Target sequence: MAIESNYEAILEKLIDQTKIYGASLNTTDGLPIISVFKNHKTIEDAFISALSSAMTMQSEKVISEFGCGALHNCKIQGDDGQVLLWKVGKSKILLVLAPKSISQAILHLGIKNSIRSLEKVNM

Starting binder sequence: SAEYEEIAKDFDANPAELDKALDALDGQFDWLDANGIDDPDEIIRLQYELLKHIRDGGSAADWIAANN

A model of the two together, with the target as the first chain:
Amino acid sequence: MAIESNYEAILEKLIDQTKIYGASLNTTDGLPIISVFKNHKTIEDAFISALSSAMTMQSEKVISEFGCGALHNCKIQGDDGQVLLWKVGKSKILLVLAPKSISQAILHLGIKNSIRSLEKVNM
Amino acid sequence: SAEYEEIAKDFDANPAELDKALDALDGQFDWLDANGIDDPDEIIRLQYELLKHIRDGGSAADWIAANN
């Protein structure tokens, strides 16, 4: 079974477990790995990966300038939705697109489970 | 399930307790890895069991000790 198919199954379960609109796994270098969206996919995978990389890079700079260690994750709250960026190992970024209001317990459980599973795919 | 949604709702109403519970879940992941537990349905059940334990005033350390 291809690595991409394993990643796809993990993201499909995340969407099924939560009420998010979709998720995308990308490299820190701005390359797309896999995207799974139920709806609200308004931009191409290459643009998603570029945004994920750029925002992570800038967030890393910001948190480092304040002496707060390495970036773990960030949340971008909009009026009509939210985007979460979570580091996956050393070289990957999980982007999550969610409704503006969503159970934080269910969301964080789903994300933590997904990251655990994603990190195990290459092992 | 309706029970899991009620537990989640309780934590959503208390952000400080949610932050504490999420930290406890990181410790439970270490326990899951040490015990070779990879079944998604079992993982979800154990996570909600830990959340319920914490909501009821327990600690993650007590939960781990009781399940070893």
């Amino acid at each position: 079974m291809a690595i991409e198919s394993n990643y796809e199954a993990i993201l499909e379960k995340l969407i099924d477990q939560t009420k998010i609109y979709g998720a995308s796994l990308n490299t820190t270098d701005g390359l797309p790995i896999i995207s799974v969206f139920k709806n609200h996919k308004t931009i191409e995978d290459a643009f998603i990966s570029a945004l994920s990389s750029a925002m992570t890079m800038q967030s890393e700079k910001v948190i480092s300038e304040f002496g707060c260690g390495a970036l773990h994750n960030c949340k971008i709250q909009g009026d009509d939705g939210q985007v979460l960026l979570w580091k996956v190992g050393k070289s990957k970024i999980l982007l999550v697109l969610a409704p503006k209001s969503i159970s934080q317990a269910i969301l964080h459980l789903g994300i933590k489970n997904s990251i655990r599973s994603l990190e195990k795919v290459n092992m | 399930s309706a029970e899991y949604e009620e537990i989640a709702k309780d934590f959503d109403a208390n952000p400080a307790e949610l932050d504490k519970a999420l930290d406890a879940l990181d410790g439970q992941f270490d326990w899951l890895d040490a015990n070779g537990i990879d079944d998604p349905d079992e993982i979800i059940r154990l996570q909600y069991e830990l959340l319920k334990h914490i909501r009821d005033g327990g600690s993650a350390a007590d939960w781990i000790a009781a399940n070893n």

The target is a Roadblock/LAMTOR2 domain-containing protein from a Candidatus Lokiarchaeota archaeon, and the binder is a helical minibinder of 68 residues. The site follows a target helix from Q104 to K120, where hydrophobic A105, I106 and L109 give way to a polar, positively charged stretch containing K112, N113 and R116. Target K13, Q17, I102 and S103 lie alongside.

All structures here come from models, and all binding outcomes are computed from them, not measured. Each variant makes replacements in the parent sequence, meaning the best binder so far.

## Variant 1

Problem: Is predicted binding better, worse or the same with D to N at position 26, L to F at 32, I to K at 37 and Y to L at 48?

Solution: Far worse, and no reliable complex emerges. In the parent, binder D26 forms a salt bridge with target K112, L32 and I37 meet target R116, and Y48 rests on target L109. Removing a negative charge and adding a positive one may suit this basic surface poorly, but no single replacement can be blamed.

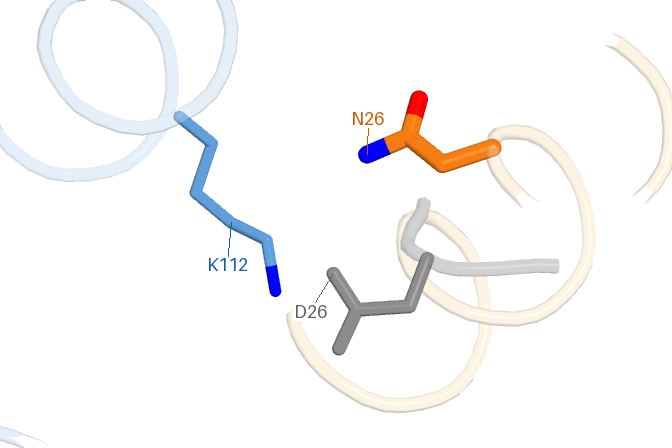
D to N at position 26 beside target K112, with the old side chain gray, the new one orange and the target blue. Throughout, dashed lines are the polar contacts of just the one model drawn; only those that persist from model to model count as bonds in the text.

## Variant 2

Problem: I to V at position 43 would impair predicted recognition of the target. True?

Solution: Not true; it improves, and this becomes the parent sequence. Both side chains, in helix 3, only graze target N113 and R116. However, binder L32 now packs against target R116, and binder I44 against target Q17. The smaller valine may let its neighbors settle closer.

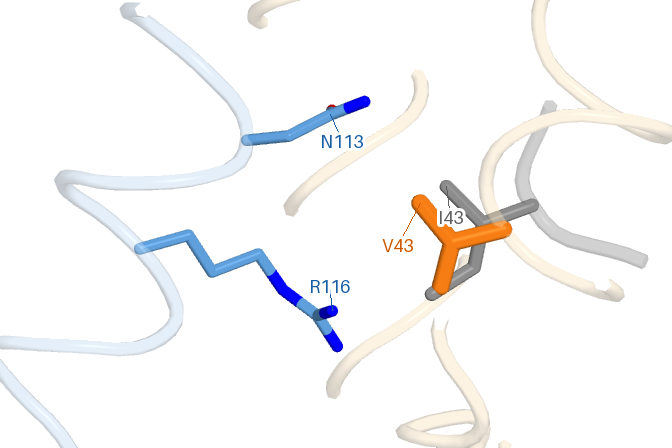
I to V at position 43, with target N113 and R116.

## Variant 3

Problem: Is the binder expected to bind less or more avidly with Y to R at position 4, I to T at 44, Y to F at 48 and A to E at 65?

Solution: More avidly, and all four replacements are carried forward. Binder positions 4 and 65 make no lasting target contact. T44 trades packing against target Q17 for light contact with Q17 and N113, while F48 keeps its place on target L109. Shedding the tyrosine hydroxyl may suit that hydrophobic patch, although the credit cannot be divided.

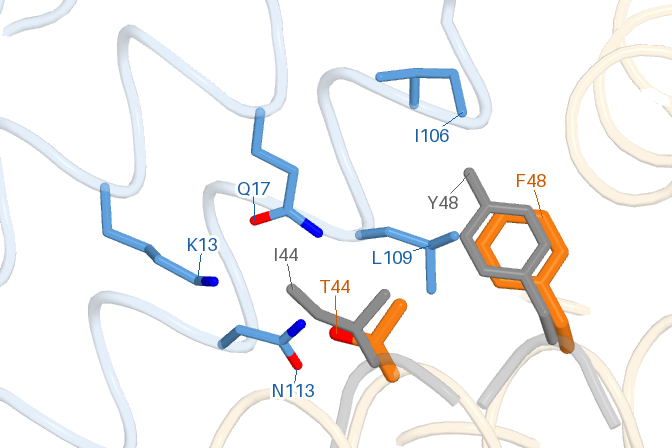
I to T at position 44 and Y to F at 48, with target K13, Q17, I106, L109 and N113.

## Variant 4

Problem: Does N to Q at position 35 make predicted binding better, worse or the same?

Solution: About the same, so the parent stays. Neither amide engages the target from this spot in helix 2, and the extra methylene appears to matter little.

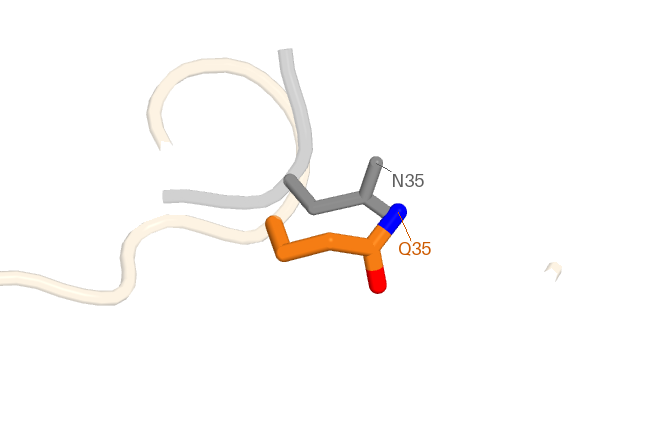
N to Q at position 35, with no target residue near enough to show.

## Variant 5

Problem: R to L at position 4, D to I at 26, D to E at 38 and V to D at 43 would together impair modelled recognition. True?

Solution: True, severely, and the binder has no dependable placement. Isoleucine cannot reproduce the salt bridge from binder D26 to target K112, and D43 puts a charge where valine sat near target N113 and R116. E38 lengthens the binder's partner for target R116 and K120, while position 4 had no stable contact. Their individual effects are unresolved.

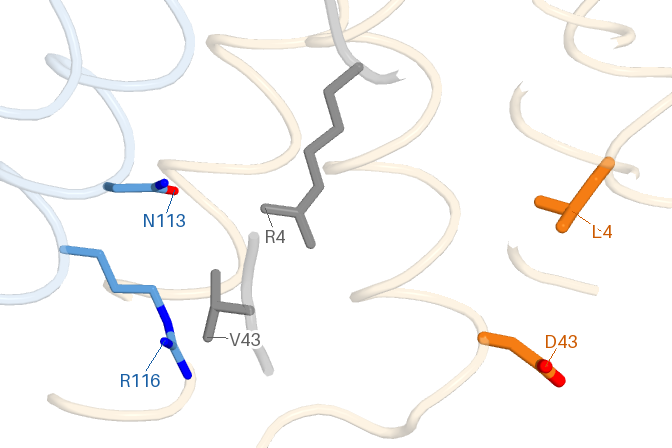
V to D at position 43 and R to L at 4, overlaid on the parent's pose, with target N113 and R116.

## Variant 6

Problem: Does I to D at position 37 give a variant predicted to bind less or more avidly?

Solution: Much less avidly. This loop residue loses its backbone hydrogen bond to target R116. Binder D38 also loses its salt bridge to R116, and binder L22 leaves target K112. An acid might seem attractive near arginine, but the isoleucine probably helps hold the loop in shape.

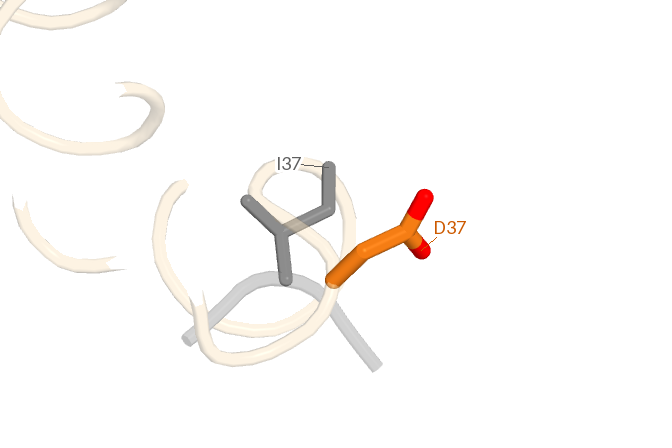
I to D at position 37, with no target residue within drawing range.

## Variant 7

Problem: With K to A at position 9, is computed binding better, worse or the same?

Solution: Essentially the same, and the parent is retained. Neither residue at this helix 1 position holds on to the target, so the lysine's charge seems dispensable.

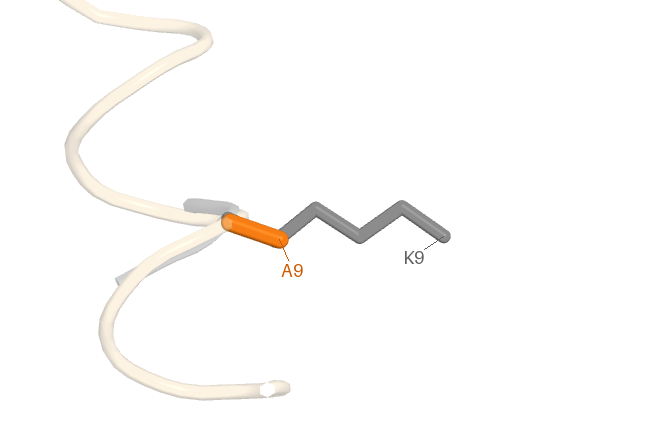
K to A at position 9, with no target residue close enough to appear.

## Variant 8

Problem: I to H at position 37 would impair predicted recognition. True?

Solution: True, it is impaired. The backbone hydrogen bond to target R116 survives, so the contacts do not explain the decline. A polar ring may support the binder's loop less well than a branched hydrocarbon.

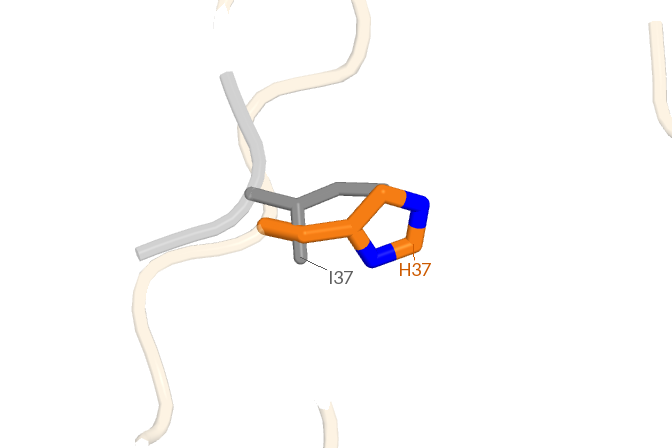
I to H at position 37, with no target residue near enough to show.

## Variant 9

Problem: Is the variant with Q to G at position 47 expected to bind less or more avidly than the parent sequence?

Solution: More avidly, and it becomes the new parent. Binder Q47, in helix 3, packed against target L109 and hydrogen-bonded to N113, whereas glycine merely brushes L109. In exchange, binder L25 packs against target H108, D26 hydrogen-bonds to H108, and F29 reaches target L109. Binder D12 gives up hydrogen bonds to target S103 and A105, and L22 leaves target K112. Removing the side chain apparently lets helix 2 sit more snugly on the target helix.

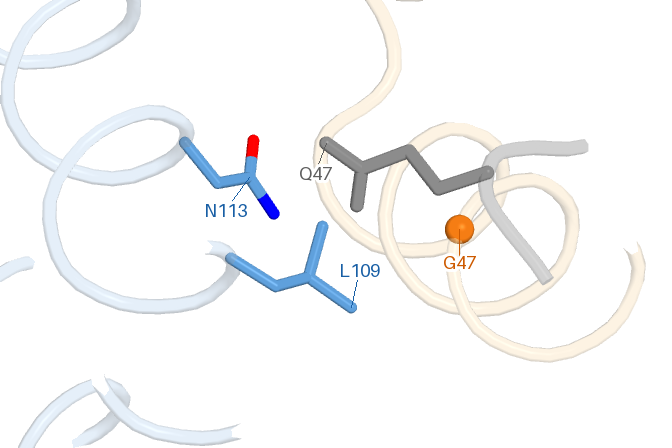
Q to G at position 47, with target L109 and N113.

## Variant 10

Problem: Is predicted binding better, worse or the same after L to K at position 18?

Solution: Worse. Binder L18, in helix 2, covers target Q104 and A105, but lysine keeps only Q104. A charged, flexible side chain is probably a poorer cover for the alanine's methyl group.

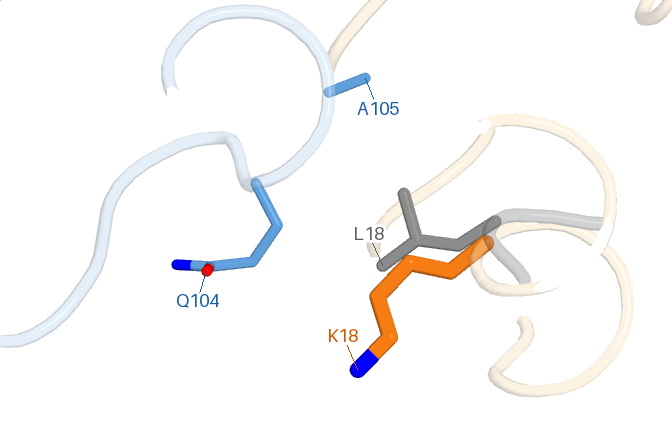
L to K at position 18, with target Q104 and A105.

## Variant 11

Problem: F to W at position 29 would impair computed recognition. True?

Solution: True, and by a wide margin. Binder F29 lies across target L109, K112, N113 and R116. Tryptophan loses L109, and binder L51 comes away from target A105, although D12 regains its hydrogen bond to target S103. The larger ring may wedge the hydrophobic surfaces apart.

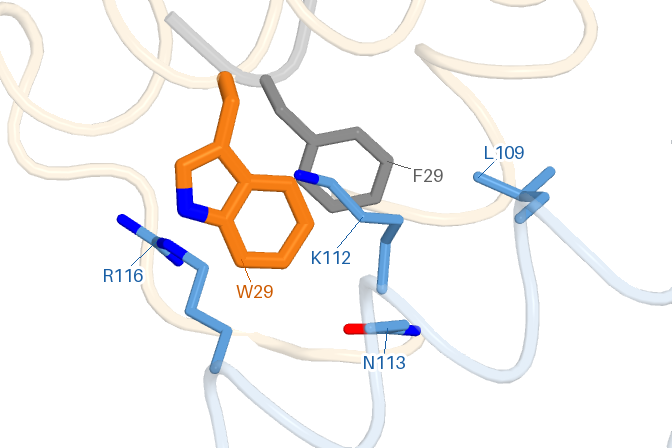
F to W at position 29, with target L109, K112, N113 and R116.

## Variant 12

Problem: With F to N at position 29, is the binder predicted to bind less or more avidly?

Solution: Far less avidly. Of the phenylalanine's partners, asparagine keeps only target K112. Binder D26 and D38 lose their salt bridges to target K112 and R116, respectively. New hydrogen bonds, from binder L25 and Q28 to target K112 and from D26 to target H72, evidently cannot make up for the broad nonpolar ring.

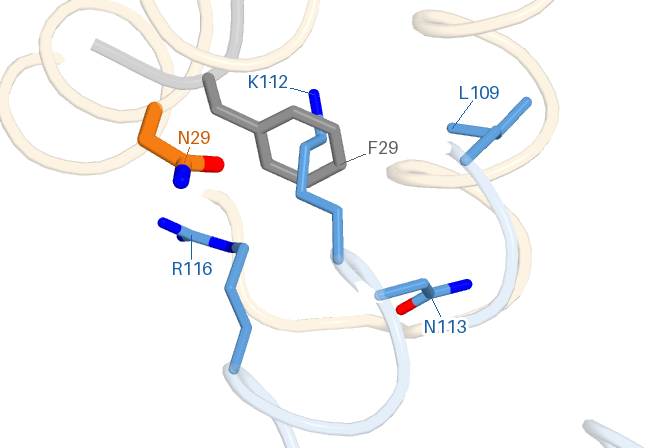
F to N at position 29, with target L109, K112, N113 and R116.

## Variant 13

Problem: Does F to L at position 48 leave modelled binding better, worse or the same?

Solution: About the same, so phenylalanine stays. Leucine holds target L109 but loses I106, while binder R4 picks up target I106 and Q17, perhaps compensating. An aromatic ring does not seem essential here.

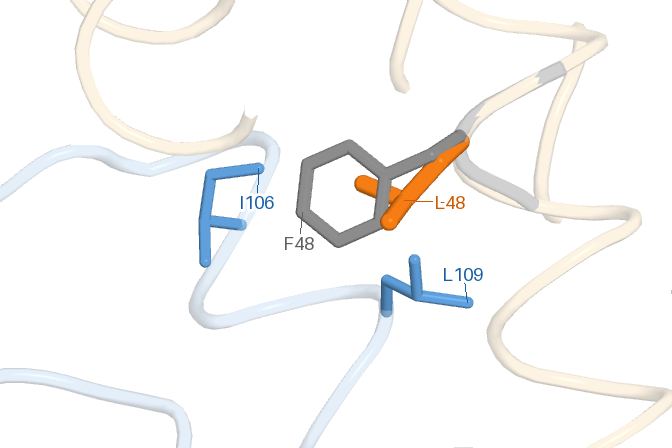
F to L at position 48, with target I106 and L109.

## Variant 14

Problem: L to D at position 32 would impair predicted recognition. True?

Solution: True, drastically, with no credible bound arrangement. Binder L32 only skims target R116 in the parent, so lost contact explains little. The leucine may support the binder's own packing, where a charge would be costly.

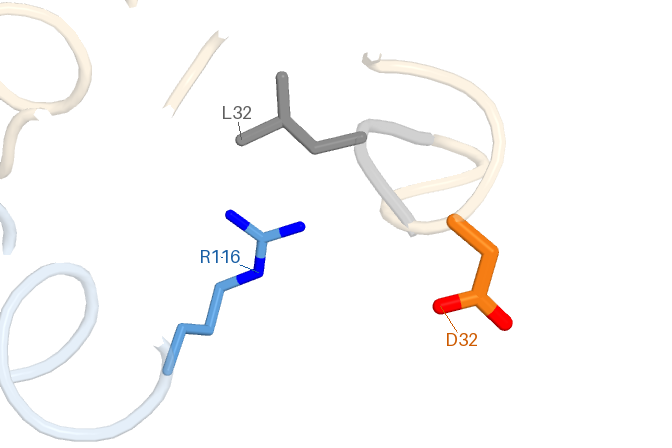
L to D at position 32, superimposed on the parent's pose, with target R116.

## Variant 15

Problem: Is binding expected to be less or more avid with I to Y at position 37?

Solution: Much less avid. The backbone now hydrogen-bonds to target K120 as well as R116, but binder D38 loses its salt bridge to R116. With aspartate, histidine and tyrosine all falling short, the loop appears to need isoleucine's shape as well as its hydrophobicity.

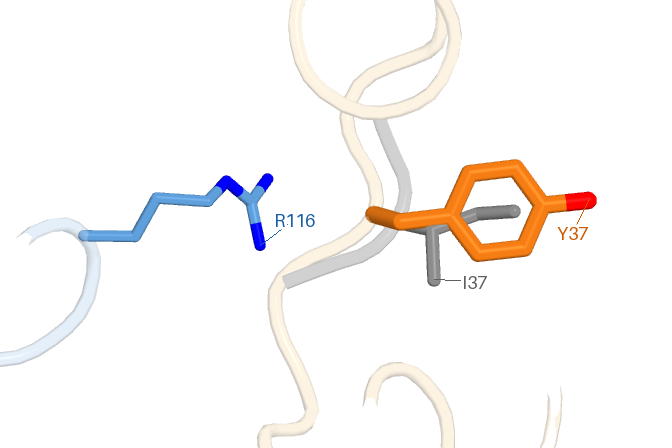
I to Y at position 37, with target R116.

## Variant 16

Problem: Is predicted binding better, worse or the same with A to P at position 8, D to R at 12, F to L at 29 and P to F at 40?

Solution: Far worse. Binder position 8 shifts from target I106 to S103, position 12 leaves target S103, and position 29 loses target L109 and N113. Binder D38 also parts from target R116. F40 spreads over target I10, K13, Q17, N113 and S114, yet this and other new contacts do not rescue the variant. Proline may distort helix 1, and leucine may underfill the center, but neither is tested alone.

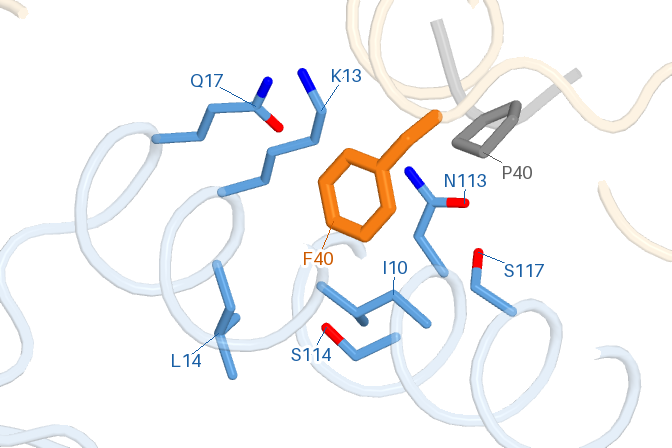
P to F at position 40, with target I10, K13, L14, Q17, N113, S114 and S117.

## Variant 17

Problem: R to E at position 45 would impair modelled recognition. True?

Solution: True, greatly, although neither residue has a lasting target contact. Binder L25 and D26 lose target H108, and F29 loses target L109, while the earlier contacts of binder D12 and L22 return. This undoes the shift seen with glycine at position 47, so the charge reversal in helix 3 may act indirectly, through the binder's fold.

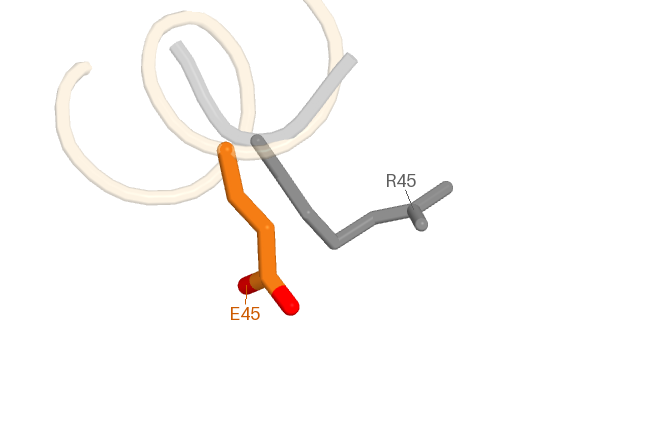
R to E at position 45, with no target residue within drawing range.

## Variant 18

Problem: Does D to E at position 38 give less or more avid predicted binding?

Solution: About equally avid, and the parent stands. Binder D38 forms salt bridges with target R116 and K120, whereas glutamate only approaches them. Negative charge nearby may suffice without precise pairing.

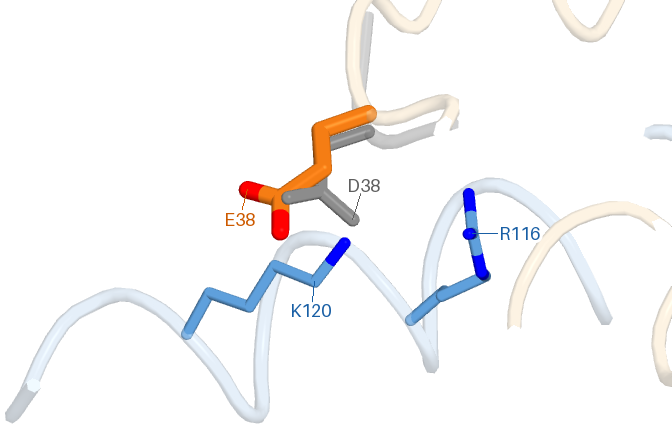
D to E at position 38, with target R116 and K120.

## Variant 19

Problem: Is computed binding better, worse or the same with D to Y at position 33?

Solution: Far worse. Tyrosine packs against target R116 where the aspartate of helix 2 formed a salt bridge, and binder D38 loses its bridge to R116 too. That arginine seems better served by a carboxylate than by a ring.

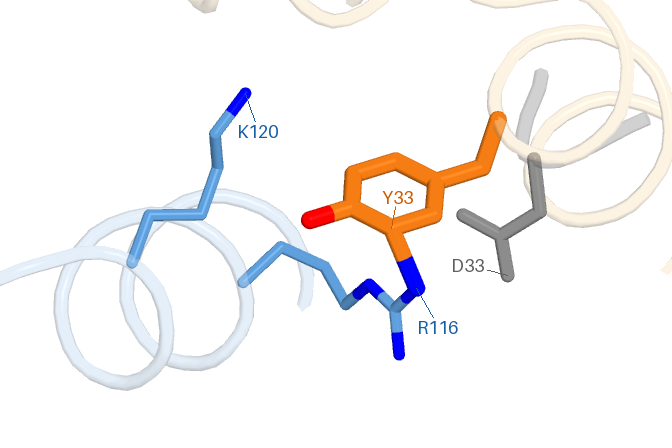
D to Y at position 33, with target R116 and K120.

## What the predictions favor

The best design is variant 9, with a confidently modelled interface and far better predicted binding than the start. It carries R4, V43, T44, G47, F48 and E65.

Final binder sequence: SAEREEIAKDFDANPAELDKALDALDGQFDWLDANGIDDPDEVTRLGFELLKHIRDGGSAADWIEANN

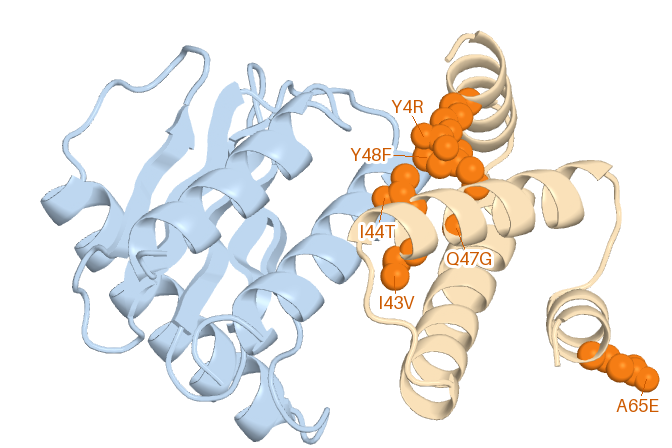
The final complex, with the target pale blue, the binder pale orange and side chains that differ from the start as orange spheres.

The predictions favor a hydrophobic cover for the target helix. Binder F29 is central, spanning target L109 to R116, and neither tryptophan nor asparagine can stand in for it. Leucine suits position 18, against target Q104 and A105, and phenylalanine or leucine suits position 48, against target L109. Binder L22, L25 and L51 extend this cover.

The target's basic stretch favors acids, with binder D26 facing K112, D33 facing R116, and aspartate or glutamate at 38 near R116 and K120. In helix 3, valine at 43 and glycine at 47 outperform the larger originals, while the P40 backbone and T44 hydrogen-bond to target N113, and D41 pairs with target K13.

The models discourage lysine at binder position 18, an aromatic ring at 33, and acids at 32, 37 or 45, even though the site is positively charged. They favor keeping L32, I37 and R45, whose side chains do little at the interface but probably hold the contacting residues in place.